User: The target is a DUF86 domain-containing protein from Sphingomonas, or possibly one domain of it.

Target sequence: MRDIIEDARRIESFIDGMTLHDFIASERTLFAVERLLQRITEAAVQIDPNDAEQLSTDLPVAKMRGLGNRLRHEYRDLDRGMVFEIARVEVPALGAAAEIALEIELSDGH

My starting 68-residue minibinder: PPTRAEKEAAVSEKARKFIRRRLRNPPKSPREEEGTIFLLAFILIVLIYEFGMTELEAKDFIKKVGRQ

Computed backbone of the complex, before any changes:
Amino acid sequence: MRDIIEDARRIESFIDGMTLHDFIASERTLFAVERLLQRITEAAVQIDPNDAEQLSTDLPVAKMRGLGNRLRHEYRDLDRGMVFEIARVEVPALGAAAEIALEIELSDGH
Amino acid sequence: PPTRAEKEAAVSEKARKFIRRRLRNPPKSPREEEGTIFLLAFILIVLIYEFGMTELEAKDFIKKVGRQ
């Protein structure tokens, strides 16, 4: 659904032009990014374990499940620099990929 | 640098079958649609960042595999 795309775009807008120090100083932006990452990893964790086993050599489903577990159980072990890099690099990539994925689904439906 | 054909050839048959299965079982609800978009988005990220495809190459590859 568009919620993931909209959240990714909002985070891009929030952190546009920020340095790491700016990011750490903005509690609102930090919480927004962490909440989006939790939602993304929750979706990845719900992927069927049998499907994940079939893909483990070529696709990063197991990595995403591991990240989701760490965010839910051990997120304080992730430093703020790592969260910032995920938000700066991974979030825009996910948003762009989700837009392409939506195009594929809409094209296939027509 | 590898050619588009070399990048595509590196994708395993297991991954191709997984993509095909997902594309041929369309979502039946808005919730299932969001799950499918997440999964395809993760596949696209892998194709772009681990296999070195462009966004267009990755999109075309998934569509091509879905027709096989």

Where does it sit?

Expert: On a mostly helical surface of hydrophobic side chains interspersed with acidic ones, which it meets with its second, third and fourth helices. All structures and binding effects here are computed predictions, not experimental findings.

User: In the binder's third helix, Ile37 touches target Met1, Ala98, Ala101, Leu102 and Glu105. Determine whether binding rises after Ile37Trp.

Expert: No, predicted binding falls sharply. The mutant cannot be placed reliably, perhaps because tryptophan is too bulky here. The starting design remains the current lead.

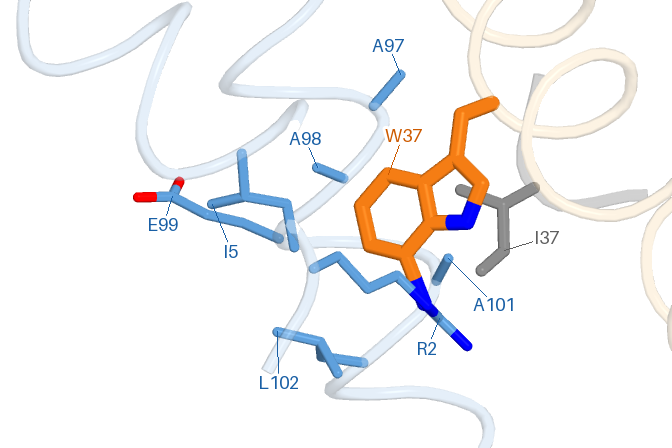
Ile37Trp near target Ala98, Ala101 and Leu102, with the old side chain gray, the new one orange and target residues blue. Here and below, any dashes link polar atoms that lie close in one sampled model; a bond that most other predictions lack is treated as absent in the text.

User: On the same helix, Phe42 rests against target Ala44 and Leu94. Does Phe42Leu improve binding?

Expert: Yes, in the predictions. Leucine meets target Val61 instead, and probably fits this hydrophobic patch more easily than a rigid ring. This becomes the current lead.

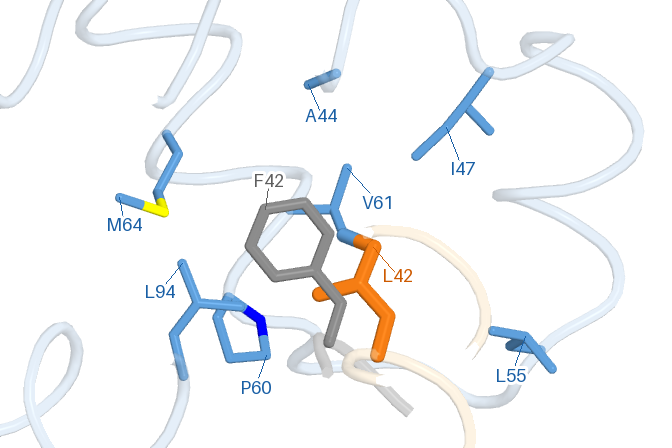
Phe42Leu among target Ala44, Val61 and Leu94.

User: Binder Leu40 contacts target Ala101 and Glu105. In the fourth helix, Ile62 meets target Ile104, and Lys63 grazes target Ser107. What's the verdict on Leu40Val, Ile62Gln and Lys63Tyr together?

Expert: Unfavorable: much weaker predicted binding, with no dependable binding geometry. Lost hydrophobic contact may contribute, but no single substitution can be blamed.

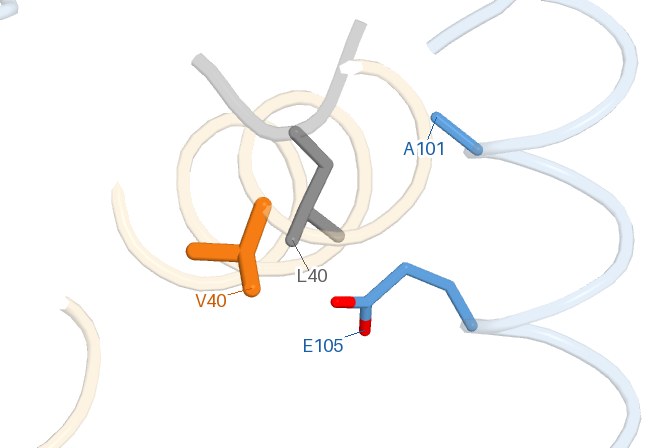
Leu40Val, laid onto the earlier design's pose, near target Ala101 and Glu105.

User: Binder Ala41 touches target Ala97 and Ala98, and Leu44 touches target Ala97, Ile100 and Ala101. Binder Lys59 lies against target Ile100 and Ile104 and pairs with Glu103. Would ordering Ala41Leu, Leu44Met and Lys59Phe give me a better binder?

Expert: No, a far worse one is expected, and its placement is uncertain. Crowding at position 41 or losing the salt bridge could be responsible.

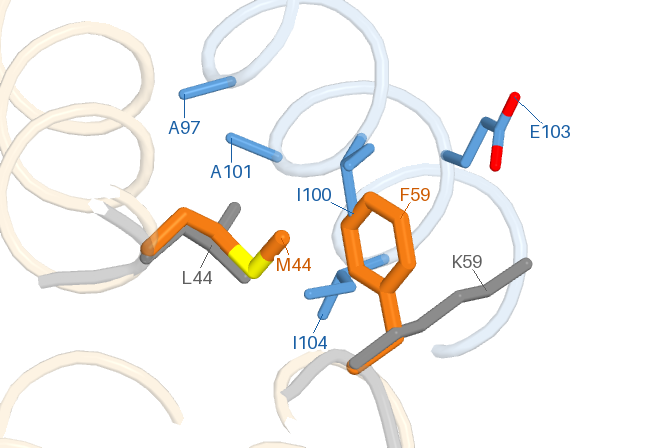
Lys59Phe and Leu44Met near target Ile100, Glu103 and Ile104.

User: In the second helix, Phe18 leans on target Asp51. Determine whether binding rises after Phe18Val.

Expert: Yes, modelled binding rises, making this the current lead. Valine touches target Asp51 and Leu55, suggesting that a compact side chain settles in better. Elsewhere, binder Lys63 reaches target Ile104, while Leu40 eases off target Ala101.

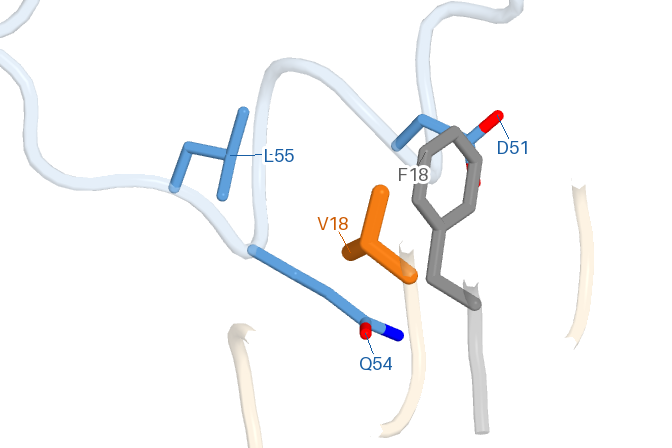
Phe18Val beside target Asp51, Gln54 and Leu55.

User: Third-helix Phe38 nestles among target Ile4, Ala43, Ala44, Ile47, Met64 and Leu94. Does Phe38Ala improve binding?

Expert: No, it makes predicted binding worse. Alanine retains only target Ala43, probably leaving a hydrophobic hollow underfilled, although binder Leu42 gains target Met64.

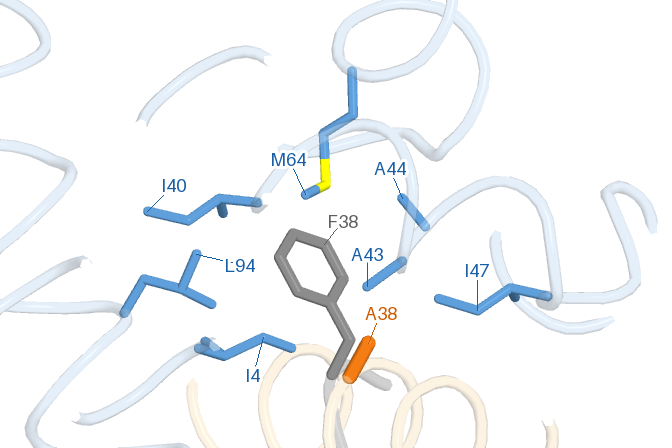
Phe38Ala among target Ile4, Ala43, Ile47 and Met64.

User: Farther along that helix, Tyr49 only brushes target Ala93. What's the verdict on Tyr49Arg?

Expert: Favorable: stronger computed binding. Arginine forms a salt bridge with target Glu90, so a marginal contact apparently gives way to a useful charge pair. This is now the current lead.

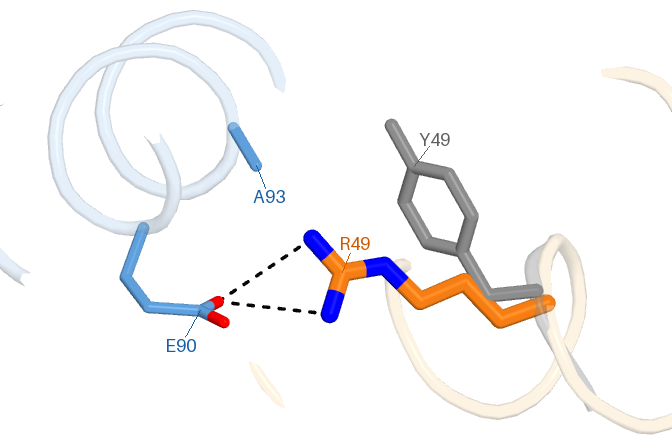
Tyr49Arg near target Glu90 and Ala93.

User: Binder Glu34 touches target Ile4 and Ala43, near the similarly charged Asp3. Binder Leu39 meets target Ile47 and Asp51, and Leu40 skims target Ala101 and Glu105. Would ordering Glu34Ile, Leu39Tyr and Leu40Phe give me a better binder?

Expert: No, a much worse one is predicted, with no trustworthy arrangement on the target. The added rings may crowd the interface, though the three effects cannot be separated.

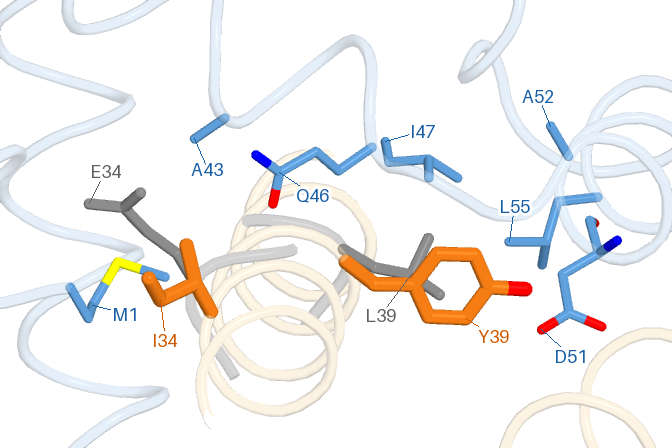
Leu39Tyr and Glu34Ile near target Ala43, Ile47 and Asp51.

User: With Arg49 now in the binder, Phe38 still fills the same hydrophobic hollow. Determine whether binding rises after Phe38Ala in this background.

Expert: No, it falls in the predictions. Alanine hardly reaches target Ile4 and Ala43, and binder Leu42 and Ile45 lose target Pro60 and Ala93, respectively. The vacated space is again the likely cost.

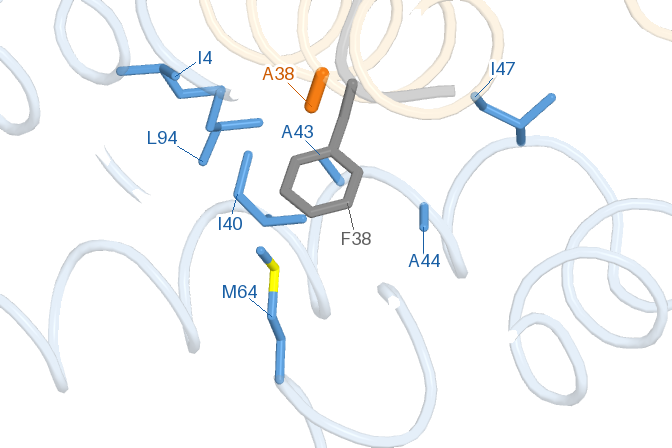
Phe38Ala near target Ile4, Ala43 and Leu94.

User: Pro27, in a binder loop, grazes target Glu105. Third-helix Arg31 touches target Gln46, and Ile62 touches target Ile104. Does combining Pro27Val, Arg31Ile and Ile62Val improve binding?

Expert: No, modelled binding worsens. Val27 makes no lasting contact, while the other two keep their partners. Binder Glu34 loses target Ala43 and Leu42 loses target Pro60, but the contacts identify no clear cause.

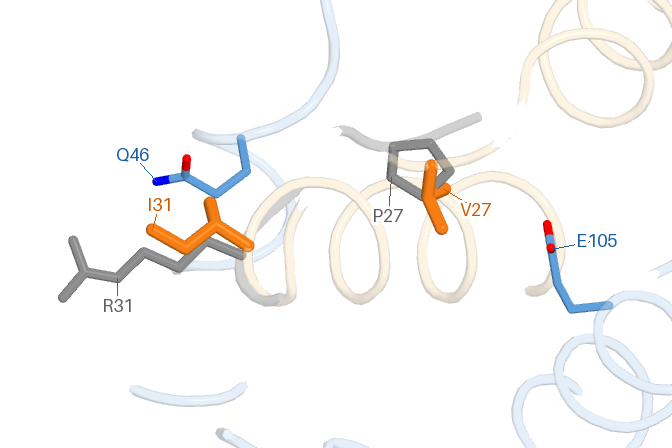
Arg31Ile and Pro27Val with target Gln46 and Glu105.

User: Fourth-helix Glu55 lies against target Ile100. What's the verdict on Glu55Pro?

Expert: Indifferent: no real change is predicted. Proline only skims Ile100, suggesting that this contact matters little. The current lead keeps Glu55.

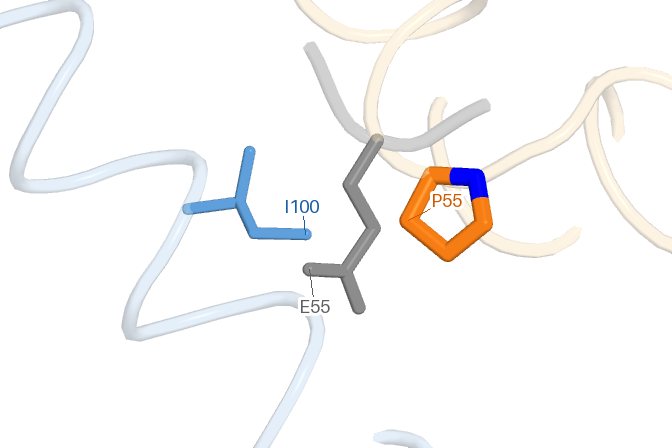
Glu55Pro beside target Ile100.

User: Binder Val18 touches target Asp51, Gln54 and Leu55, Glu34 still sits by target Asp3, Ile4 and Ala43, and binder Glu50 has no consistent partner. Would ordering Val18Ile, Glu34Arg and Glu50Ser give me a better binder?

Expert: No, a worse one is expected. Ile18 keeps the same partners, Ser50 has none, and Arg34 touches target Ile4 and forms a salt bridge with Asp3. These contacts do not explain the decline.

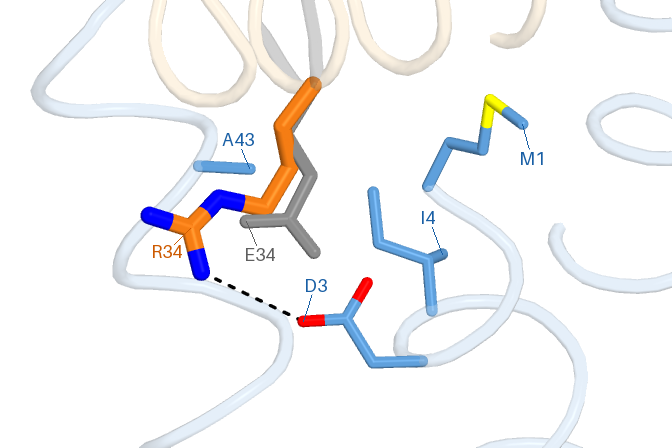
Glu34Arg near target Asp3, Ile4 and Ala43.

User: Second-helix Ala15 makes no regular contact, Phe38 occupies its hollow, and third-helix Val46 touches target Leu59. Determine whether binding rises after Ala15Val, Phe38Ala and Val46Tyr.

Expert: Yes, predicted binding rises greatly, and all three enter the current lead. Val15 reaches target Leu55, Ala38 touches target Ala43 and Ile47, and Tyr46 lies against target Asp58 and Leu59, hydrogen bonding to Asp58. Binder Lys14 also engages target Leu55, Thr57 and Asp58. Since Phe38Ala alone is unfavorable, the gain plausibly comes from one or both of its companions, but neither is isolated.

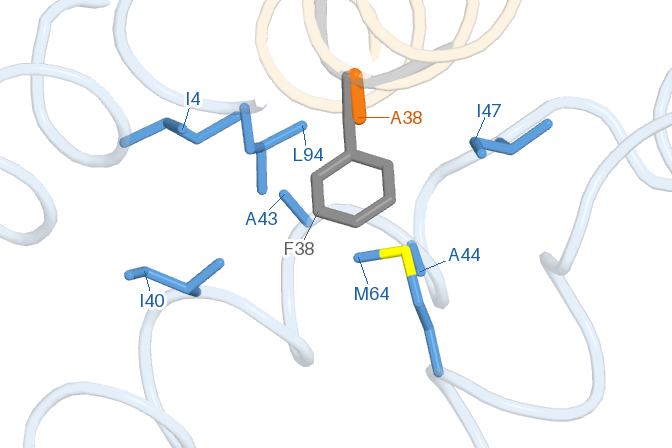
Phe38Ala beside target Ala43, Ala44 and Ile47.

User: Binder Leu42 now contacts target Leu59, Pro60 and Met64. Does Leu42Ser improve binding?

Expert: No, it makes computed binding far worse. Serine touches only target Val61, and is probably too small and polar for a patch that suits leucine.

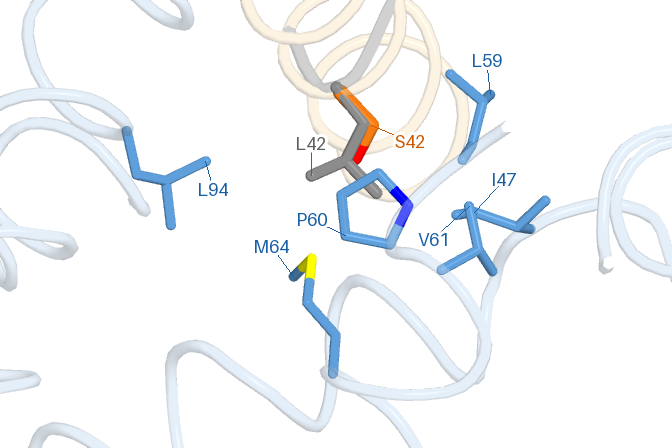
Leu42Ser among target Leu59, Pro60, Val61 and Met64.

User: Binder Ala41 still faces target Ala97 and Ala98. What's the verdict on Ala41Ile?

Expert: Unfavorable: weaker predicted binding. Isoleucine keeps both partners, but binder Arg22 loses its salt bridge to target Asp48. Extra bulk between closely fitted helices may shift the binder.

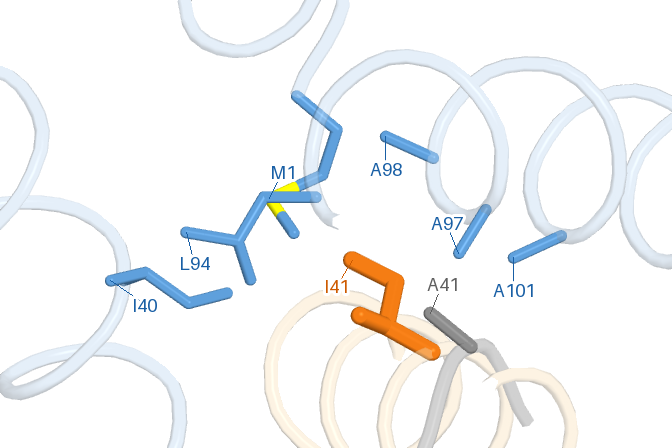
Ala41Ile facing target Ala97 and Ala98.

User: Binder Ile37 now rests on target Ala98, Ala101, Leu102 and Glu105. Would ordering Ile37Met give me a better binder?

Expert: No, a far worse one is predicted. Methionine trades target Ala98 for Met1, and binder Arg22 again loses target Asp48. Given the tryptophan result, this spot seems to prefer isoleucine's compact, branched shape.

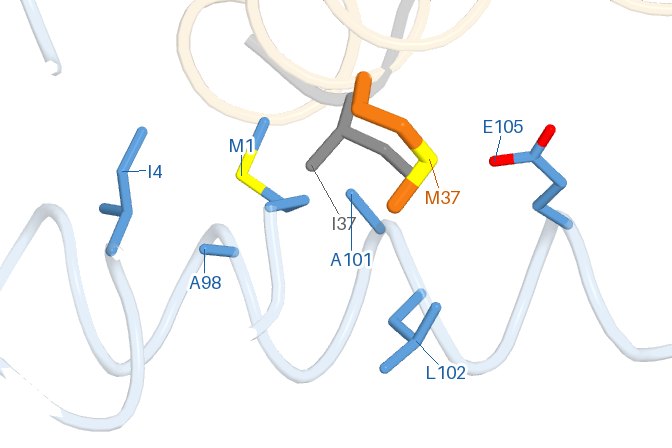
Ile37Met near target Met1, Ala98 and Leu102.

User: Which design ranks best overall?

Expert: The mutant carrying Ala15Val, Phe18Val, Phe38Ala, Phe42Leu, Val46Tyr and Tyr49Arg. Its interface is modelled with confidence, and its predicted binding is far better than the start's.

Its sequence: PPTRAEKEAAVSEKVRKVIRRRLRNPPKSPREEEGTIALLALILIYLIREFGMTELEAKDFIKKVGRQ

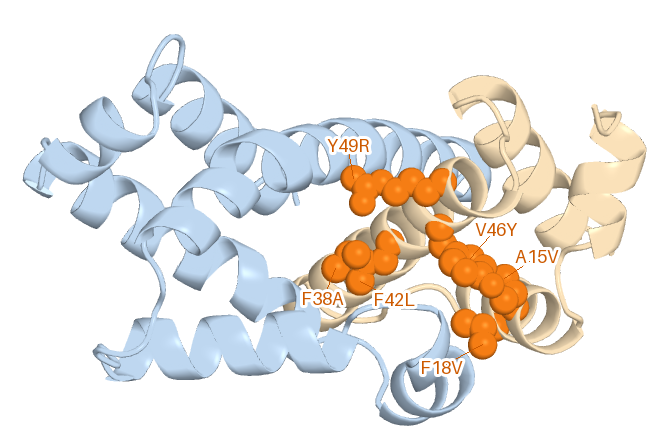
The whole final complex, with the target pale blue, the binder pale orange and side chains that differ from the start as orange spheres.

User: What does this target want from a binder?

Expert: The predictions favor a closely fitted hydrophobic face on the binder's third helix: branched isoleucine at 37, small alanine at 41 and leucine at 42. At 38, phenylalanine beats alanine when nothing else changes, though alanine is accommodated alongside Val15 and Tyr46, which reach the target's Leu55 to Leu59 stretch. At 18, valine is favored over phenylalanine.

Around that core, they favor arginine at 49, facing target Glu90. The best design also pairs binder Lys14, Arg21, Arg22 and Lys59 with target acids, although the Arg34 mutant shows that a new salt bridge guarantees no predicted gain. The predictions argue against longer or bulkier side chains at 37 and 41, a small polar one at 42, and trimming Phe38 on its own.